# An antibody Fv against a helix-and-strand surface of IbaG/YrbA

A site that mixes basic side chains, exposed nonpolar groups and strand backbone asks a binder to handle charge, shape and hydrogen bonding at once. Here that site belongs to the acid stress-induced BolA-like protein IbaG/YrbA from Pleionea mediterranea.

Target sequence: MAPEEIKQILEQAFDGADVAADGDGSHFKVRLVSETFDGLRPVKKQQMVYQVLNDHIKSGAIHALSIETYTPQEWEKASKLQLG

Starting Fv: VH: QVQLPESGPRLVKPSETLSLTCSVSGESISNGQYVWTWIRQHPGKGLEWIGNIHASGSTNYSPSLKTRLTISIDTSKNQFYLRLNSATAADTAVYYCARALHVPYSSGGSSYIIDVWGQGTTVTVSS VL: DIVMTQSPLSLPVTPGEPASISCRSSQSLLHSEGDNALDWYLQKPGQSPQLLIYLADDRASGVPDRFSGSGSGTYFTLKISRVEAEDVGVYYCMQSYQLPLTFGQGTKVEIK

Predicted complex (target, then binder):
């Protein structure tokens, strides 16, 4: 499965979300920024994303997956810290 | 329905290697949100975390066991393994494999939520 | 290592009455995002432990609402609003704030 396919699936499931996906065909890393995460605990945000991708994980189309989830406010803060 | 049966020899002689297998069913061991965990329960005592392994092969070991401990994973068999070298009577326990949800925080740090436990297997270390 | 201390270690109960178990950690379990890395488990007689409460106050799936968790930082409480006969067993708190994961000593709950 290609990272672009994971990105498209998540964009369809989370309307208006900012999605970045990367990977080497075996391990994938995804960042998802969405207003739907507002007020949720980190564990709940993570579970929402895994629920969307579950069938692809069970089938083996996604072999290994790491997920980062943010509200837009959280991402604005996190991205500033990363840039310096 | 996720199940985590443990298997391996029930009797281990002192100085030999304690070896156990956890066979995961109902879930892919490659699911990156989880770490695959070994925990033991000593007779008349509480619970002790042994270590975990992620599908990437990354491991964490209890400092008290680290020098004798190897945890490994075989994603093609959907199994992970415990090896504890140089067994002593103090290693007599019920051994559980378990699934833990890994929750990383953006500020650093993590939480681990053990949401599925195996049935447990008793290992006795005795002559 | 974070030391987890439970109280009481033995708790005889009468069905229909409330019960309370406390757990204290040797350092704060509070992450900056507001989660306390403290979970509660029940080990019924002859069974494996099962998750009851995670992150101090969330009930695991299928856990009855008579179970509730509270607390923050270094002090946490598990409450059973009305004890039922099926609630007997050993209750453990566990911290996952840092490795190694560590458990309390357990609280044995049994019918009087």
């Amino acid at each position: 499965m290609a990272p672009e396919e994971i990105k498209q699936i998540l964009e369809q499931a989370f309307d208006g979300a900012d999605v970045a996906a990367d990977g080497d065909g075996s391990h994938f890393k995804v960042r998802l920024v969405s207003e739907t995460f507002d007020g949720l605990r980190p564990v709940k945000k993570q579970q929402m994303v895994y629920q969307v991708l579950n069938d692809h994980i069970k089938s083996g189309a996604i072999h290994a997956l790491s997920i980062e989830t943010y509200t837009p406010q959280e991402w604005e803060k996190a991205s500033k810290l990363q840039l310096g | 329905q996720v199940q985590l049966p443990e298997s391996g020899p029930r009797l281990v002689k002192p100085s030999e290697t304690l070896s156990l297998t956890c066979s995961v069913s109902g879930e892919s061991i490659s699911n990156g949100q989880y770490v695959w965990t070994w925990i033991r329960q000593h007779p008349g005592k509480g619970l002790e975390w042994i270590g975990n392994i992620h599908a990437s092969g990354s491991t964490n070991y209890s400092p008290s066991l680290k020098t004798r401990l190897t945890i490994s994973i075989d994603t093609s068999k959907n199994q992970f393994y415990l090896r504890l070298n140089s067994a002593t009577a103090a290693d007599t326990a019920v051994y559980y494999c378990a699934r833990a949800l890994h929750v990383p925080y953006s500020s650093g740090g993590s939480s681990y939520i053990i949401d599925v436990w195996g049935q447990g297997t008793t290992v006795t270390v005795s002559s | 290592d974070i030391v987890m201390t439970q109280s009481p270690l033995s708790l005889p109960v009468t069905p229909g009455e409330p019960a309370s178990i406390s757990c204290r950690s040797s350092q704060s379990l509070l992450h900056s995002e507001g989660d306390n890395a403290l979970d509660w488990y029940l080990q019924k007689p002859g069974q494996s432990p099962q998750l009851l409460i995670y992150l101090a106050d969330d009930r695991a799936s299928g856990v009855p609402d008579r179970f509730s968790g509270s607390g923050s930082g270094t002090y946490f409480t598990l409450k059973i609003s009305r004890v039922e006969a099926e609630d007997v067993g050993v209750y453990y708190c566990m911290q996952s704030y840092q490795l190694p994961l560590t458990f309390g000593q357990g609280t044995k709950v049994e019918i009087k």

Structures and outcomes alike come from computer modelling, with no assay behind them. Binder residues carry H: or L: for the heavy or light chain, and target residues have no prefix. Numbering is sequential along each chain.

At the start, CDR-H1 lies against Y50, I57 and H63, and CDR-H3 meets the helix bearing P42, V43 and Q46. L:D35, L:D57 and L:D58 form salt bridges with the loop residue R41, while L:Y54 hydrogen-bonds to K44. Each mutant is compared with the reference, meaning the best design so far.

## The heavy-chain loops at L65, V43 and H63

H:G32→D scores above the starting design and becomes the reference. The CDR-H1 glycine only grazes Y50 and L65, whereas aspartate rests against A64 and hydrogen-bonds to the L65 backbone. The gain probably comes from giving this strand a polar partner, which glycine has no side chain to offer.

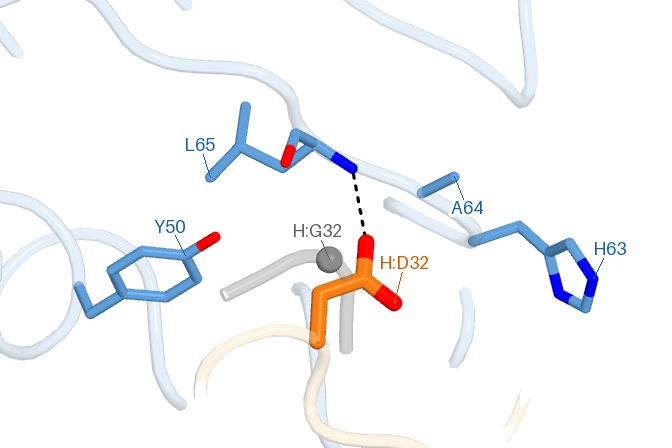
H:G32→D beside Y50, H63, A64 and L65, with the old side chain in gray, the new one in orange and target residues in blue. Here and below, any dashes link polar atoms that lie close in one sampled model; a bond that most other predictions lack is treated as absent in the text.

H:L101→I is predicted to be beneficial and is carried forward. Leucine in this CDR-H3 position sits against V43 and Q47, while isoleucine makes only light contact with V43, Q46 and Q47. The contacts do not explain the gain, though branching nearer the backbone might suit the loop's shape.

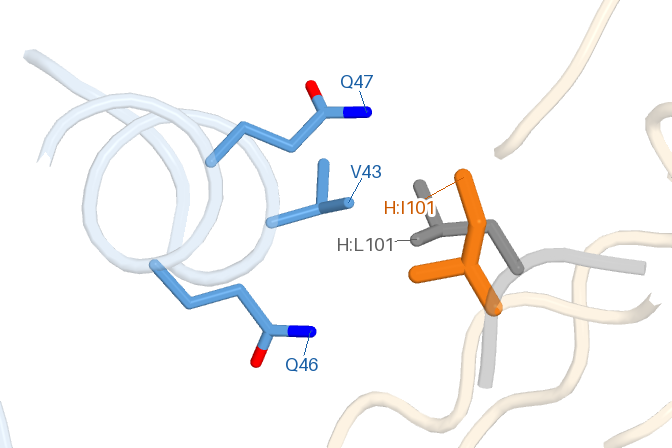
H:L101→I with V43, Q46 and Q47.

H:S30→N is predicted to be neutral, so the reference stands. Asparagine turns the serine's slight contact with H63 into a hydrogen bond. Such a bond may do little more than repay the cost of taking both partners away from water.

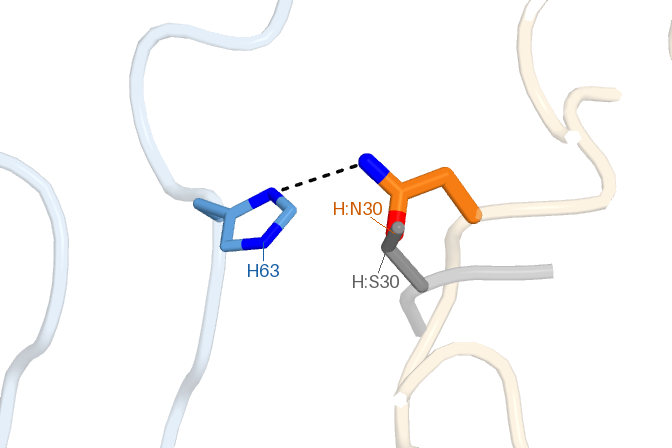
H:S30→N next to H63.

## CDR-L2 and CDR-L3

L:D58→R scores far below the reference. The aspartate lies against R41 and forms a salt bridge with it, but with arginine the complex cannot be modelled reliably. Repulsion between the two positive side chains is the likely cause.

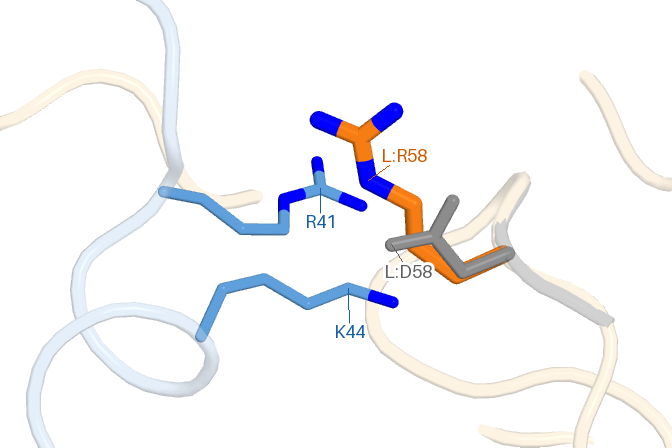
L:D58→R overlaid on the reference pose, with R41 and K44.

L:Y97→I scores level with the reference and is not adopted. Neither side chain keeps a consistent contact with the target from CDR-L3. Elsewhere, L:L55 gains a backbone hydrogen bond to R41 while L:D35 and L:D58 lose their packing against it, with no evident net effect.

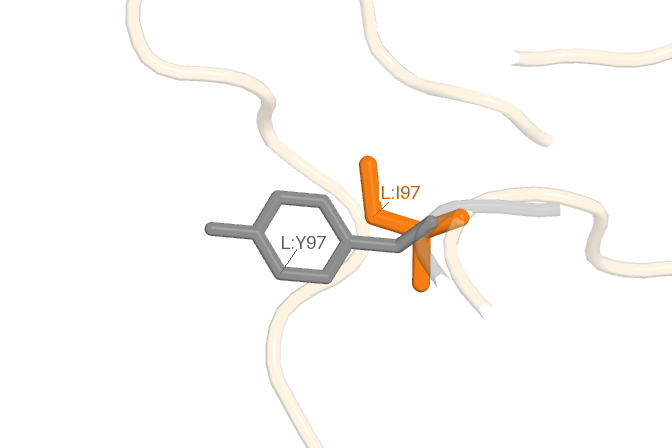
L:Y97→I, with no target residue near enough to draw.

## CDR-H1 and CDR-L1

H:S28→V is favored by the calculation and joins the reference. Serine only brushes I57, whereas valine settles against both I57 and K58. A small hydrophobic group plausibly suits this helical patch, since lysine offers a run of methylenes below its charge.

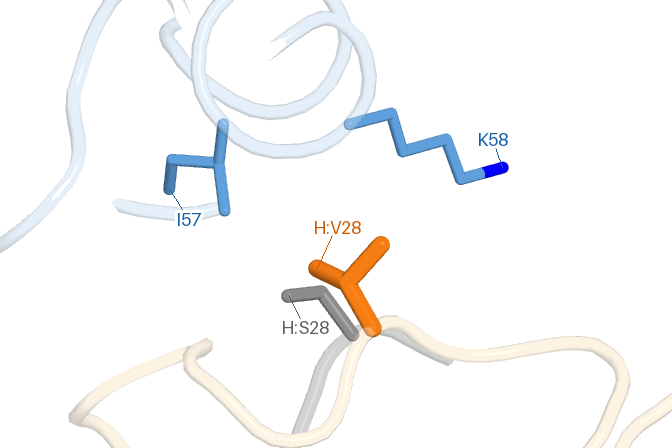
H:S28→V with I57 and K58.

L:D35→W is strongly disfavored. Tryptophan covers R41 and P42 but gives up the aspartate's salt bridge to R41. L:Y54 also trades its K44 hydrogen bond for contact with V43, H:V28 loses I57, and H:V103 loses V43. The large ring seems both to be a poor replacement for the charge and to shift the wider interface.

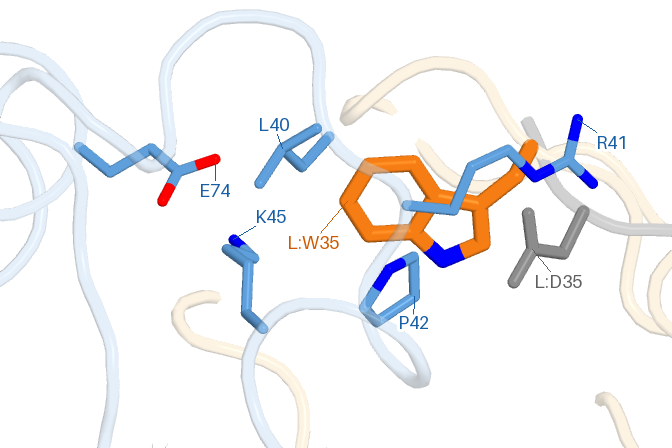
L:D35→W among L40, R41, P42, K45 and E74.

H:N31→L falls far below the reference. Both residues lie against I57, so the differences appear nearby: H:V28 leaves I57 and K58, and H:D32 loses its bond to the L65 backbone. New contacts from H:S30 to the H63 backbone, H:D32 to S66 and H:I113 to V43 do not compensate. Leucine may reseat CDR-H1 at its neighbors' expense.

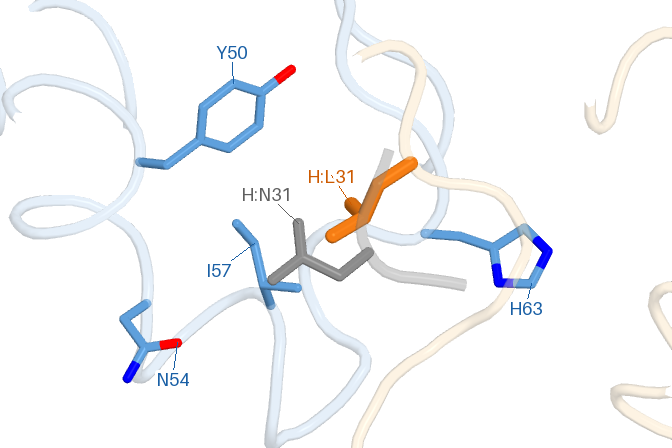
H:N31→L with Y50, N54, I57 and H63.

H:D32→N makes no appreciable difference to the prediction, and aspartate stays. Asparagine preserves both the packing against L65 and the bond to its backbone, and adds a hydrogen bond to Y50. This suggests that the position needs a hydrogen-bonding group more than a negative charge.

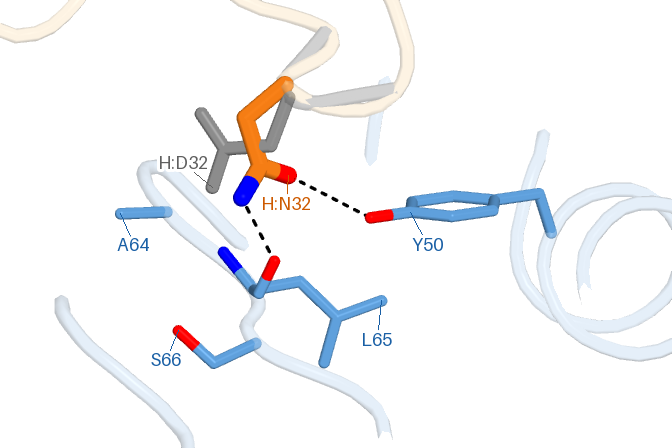
H:D32→N beside Y50, A64, L65 and S66.

## The L65 strand, the V43 helix and R41

H:D32→E + H:I101→V + L:D35→G + L:Y54→P is predicted to be strongly deleterious. Glutamate keeps the L65 backbone bond while its packing moves to A64, valine still skims V43 and Q46, and H:I113 gains contact with V43. Glycine and proline, however, give up the R41 salt bridge and the K44 hydrogen bond, and proline may strain the framework. The light-chain losses look the likelier cause, although no substitution is isolated.

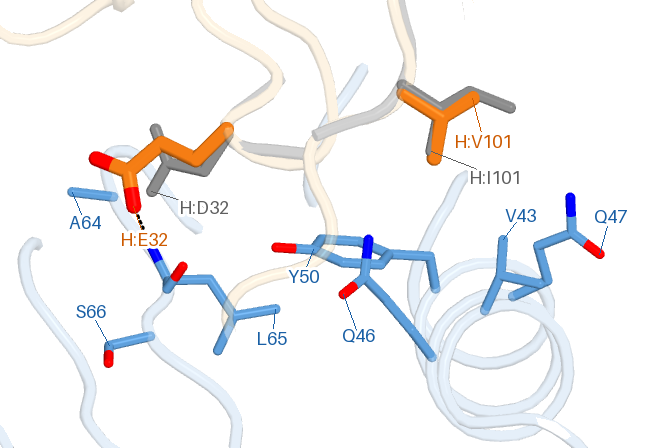
H:D32→E and H:I101→V with V43, Q46, Q47, Y50, A64, L65 and S66.

H:D32→K + H:I101→L + H:V103→H + H:Y105→I scores far below the reference. No dependable arrangement emerges, so the new contacts are unknown. In the reference, H:V103 covers P42 and V43, H:Y105 leans on P42, and H:I101 skims the same helix. Histidine may fit that nonpolar patch poorly, and a lysine side chain cannot accept a hydrogen bond from L65, but the blame cannot be apportioned.

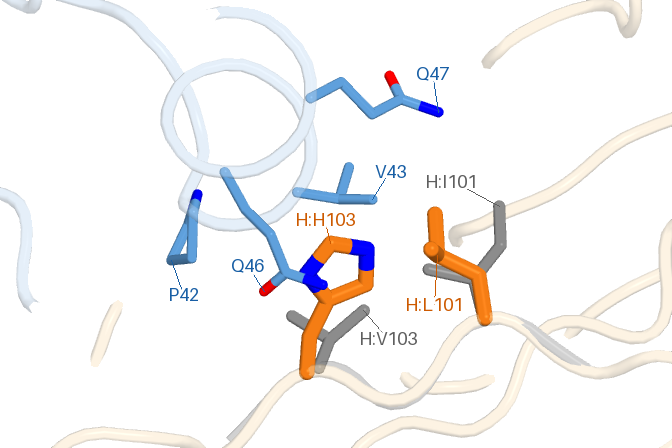
H:V103→H and H:I101→L overlaid on the reference pose, with P42, V43, Q46 and Q47.

L:D35→R is heavily disfavored by the calculation. A salt-bridge partner of R41 becomes a like charge, and the placement of the Fv turns uncertain. Together with the tryptophan here and the arginine at L:58, this points to a preference for acids at both positions.

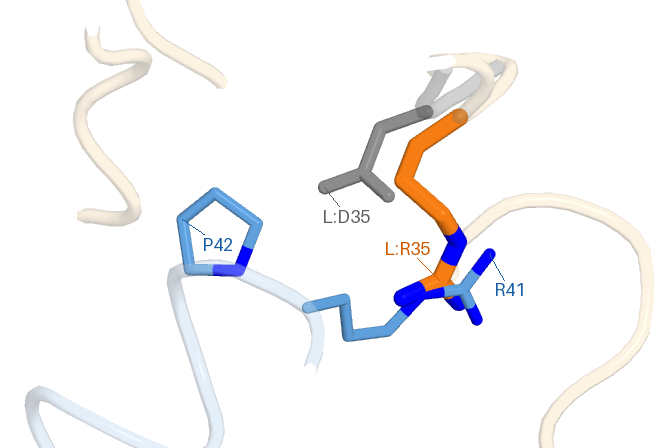
L:D35→R overlaid on the reference pose, with R41 and P42.

## The I57 patch and the CDR-L2 region

H:N31→S scores below the reference. Asparagine rests on I57, while the shorter serine makes only glancing contact with I57 and Y50. Since leucine also loses, the position seems to suit asparagine's particular combination of reach and polarity.

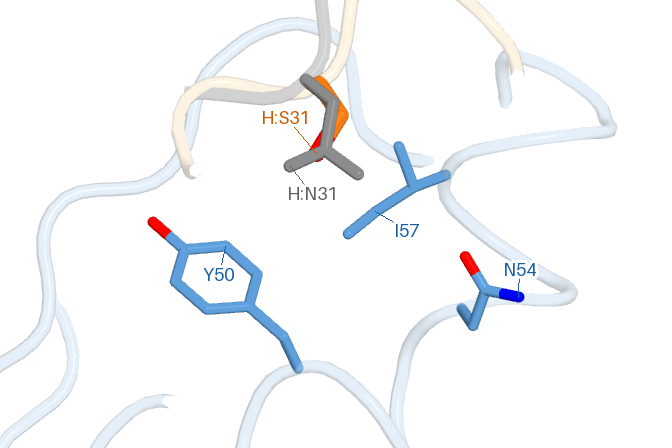
H:N31→S near Y50, N54 and I57.

H:N31→D + H:Y105→L + L:Y54→S + L:D58→K is predicted to be highly deleterious. The original residues contact I57, P42, K44 and R41 respectively, and the mutant yields no trustworthy model of the complex. Lysine at L:58 repeats the charge reversal seen with arginine and could be enough, but the other substitutions may contribute.

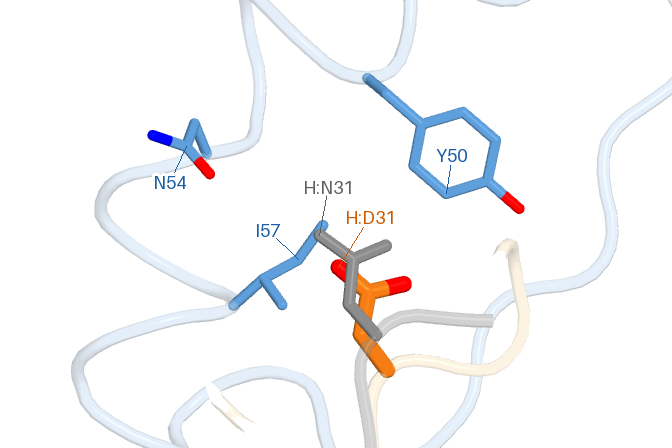
H:N31→D overlaid on the reference pose, with Y50, N54 and I57.

## The E68–Y70 strand and K58

H:S30→N + H:S106→L + L:D57→S + L:Y97→I scores above the reference, and all four substitutions are carried forward. At H:106, serine has no stable target contact, whereas leucine reaches E68 and Y70. L:S57 replaces a salt bridge to R41 with a hydrogen bond, H:N30 grazes I57 and H63, and L:I97 has no lasting partner. Elsewhere, H:I113 gains V43, L:L55 gains a backbone bond to R41, and H:V28 loses I57.

Leucine against an aromatic ring and a glutamate's methylenes is a plausible source of the gain, especially as H:S30→N and L:Y97→I are each neutral on earlier references. Its effect cannot be separated from that of L:D57→S or of the combination.

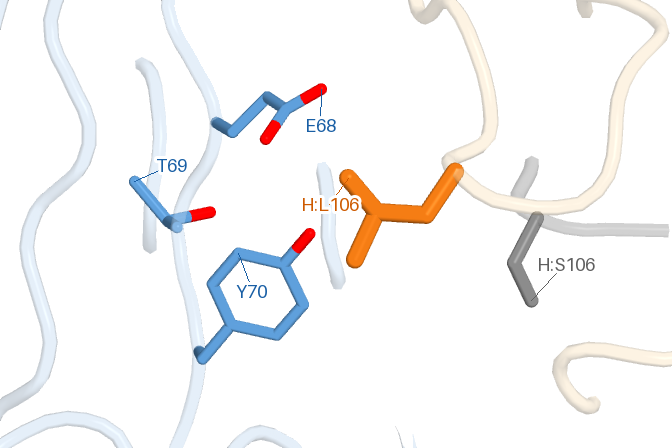
H:S106→L with E68, T69 and Y70.

H:V28→S is disfavored, so valine remains. The reversion removes the packing against K58 and leaves serine without a consistent partner. Valine thus scores above serine in two backgrounds, which supports the value of a nonpolar contact here even when it no longer includes I57.

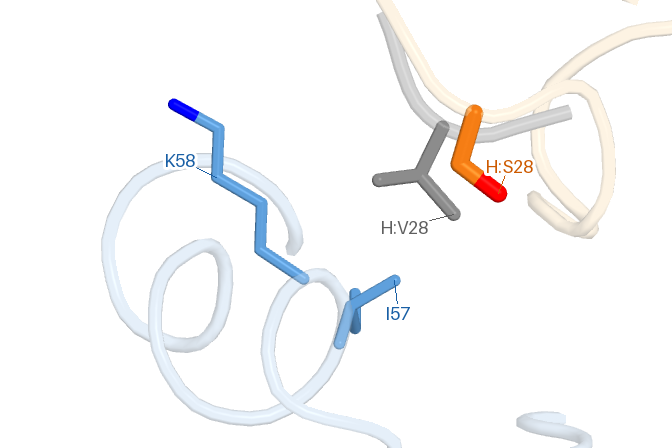
H:V28→S beside I57 and K58.

## Around V43 and Y50

H:D32→R + H:I113→E + L:D35→E + L:Y54→W lands far below the reference. Arginine lies against A64 without the L65 backbone bond, H:E113 loses the isoleucine's contact with V43, and tryptophan meets V43 instead of bonding to K44. L:E35 keeps the R41 salt bridge and rests against R41 and P42. L:L55 gains V43, but H:L106 loses E68, L:S57 its R41 bond and L:D58 its R41 packing. The cost probably reflects several of these losses, and no single substitution can be blamed.

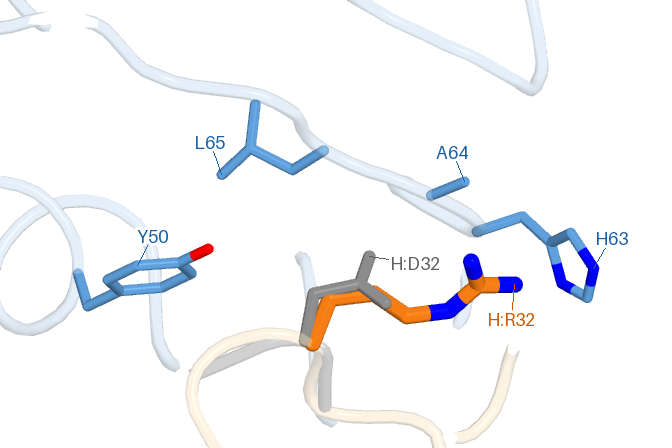
H:D32→R with Y50, H63, A64 and L65.

H:Q33→E is predicted to be neutral, and glutamine is retained. The two similarly shaped side chains both lie against Y50, which suggests that this contact depends more on shape than on charge.

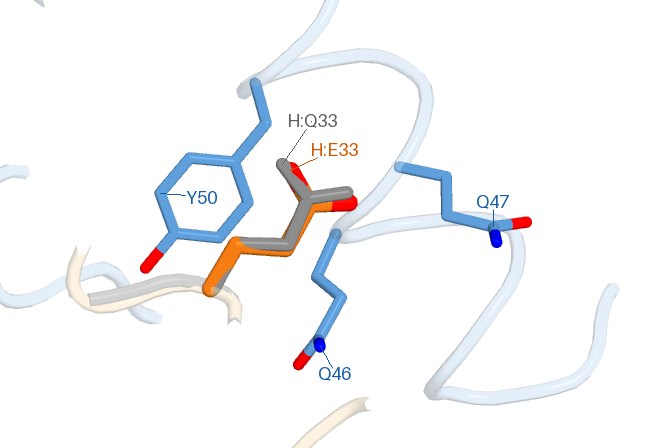
H:Q33→E near Q46, Q47 and Y50.

## The interface as a whole

The best design carries H:S28→V + H:S30→N + H:G32→D + H:L101→I + H:S106→L + L:D57→S + L:Y97→I. It scores far above the start, and its interface is predicted with confidence.

Final Fv: VH: QVQLPESGPRLVKPSETLSLTCSVSGEVINNDQYVWTWIRQHPGKGLEWIGNIHASGSTNYSPSLKTRLTISIDTSKNQFYLRLNSATAADTAVYYCARAIHVPYLSGGSSYIIDVWGQGTTVTVSS VL: DIVMTQSPLSLPVTPGEPASISCRSSQSLLHSEGDNALDWYLQKPGQSPQLLIYLASDRASGVPDRFSGSGSGTYFTLKISRVEAEDVGVYYCMQSIQLPLTFGQGTKVEIK

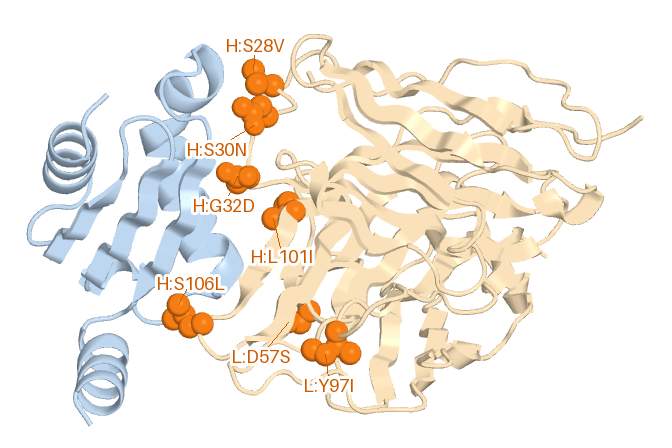
The whole final complex, with the target in pale blue, the binder in pale orange and side chains that differ from the start as orange spheres.

On the light chain, the predictions favor acids at L:35 and L:58 to pair with R41, supported by packing and a backbone bond from L:L55. Serine can serve at L:57, at least in the combination tried. L:Y54 supplies the hydrogen bond to K44, although it is never substituted alone.

In CDR-H1, they favor a small hydrophobic residue at H:28 against K58, asparagine at H:31 against I57, and aspartate or asparagine at H:32 for the L65 backbone. Either glutamine or glutamate suits H:33 beside Y50. In CDR-H3, isoleucine is preferred to leucine at H:101. The best model also covers P42 and V43 with H:V103, H:Y105 and H:I113 and reaches E68 and Y70 with H:L106, though the individual contributions of these largely nonpolar side chains are untested.

The calculations argue against positive charge facing R41, tryptophan at L:35, and leucine or serine at H:31. Basic residues at H:32 are also suspect, on the weaker evidence of combined mutants.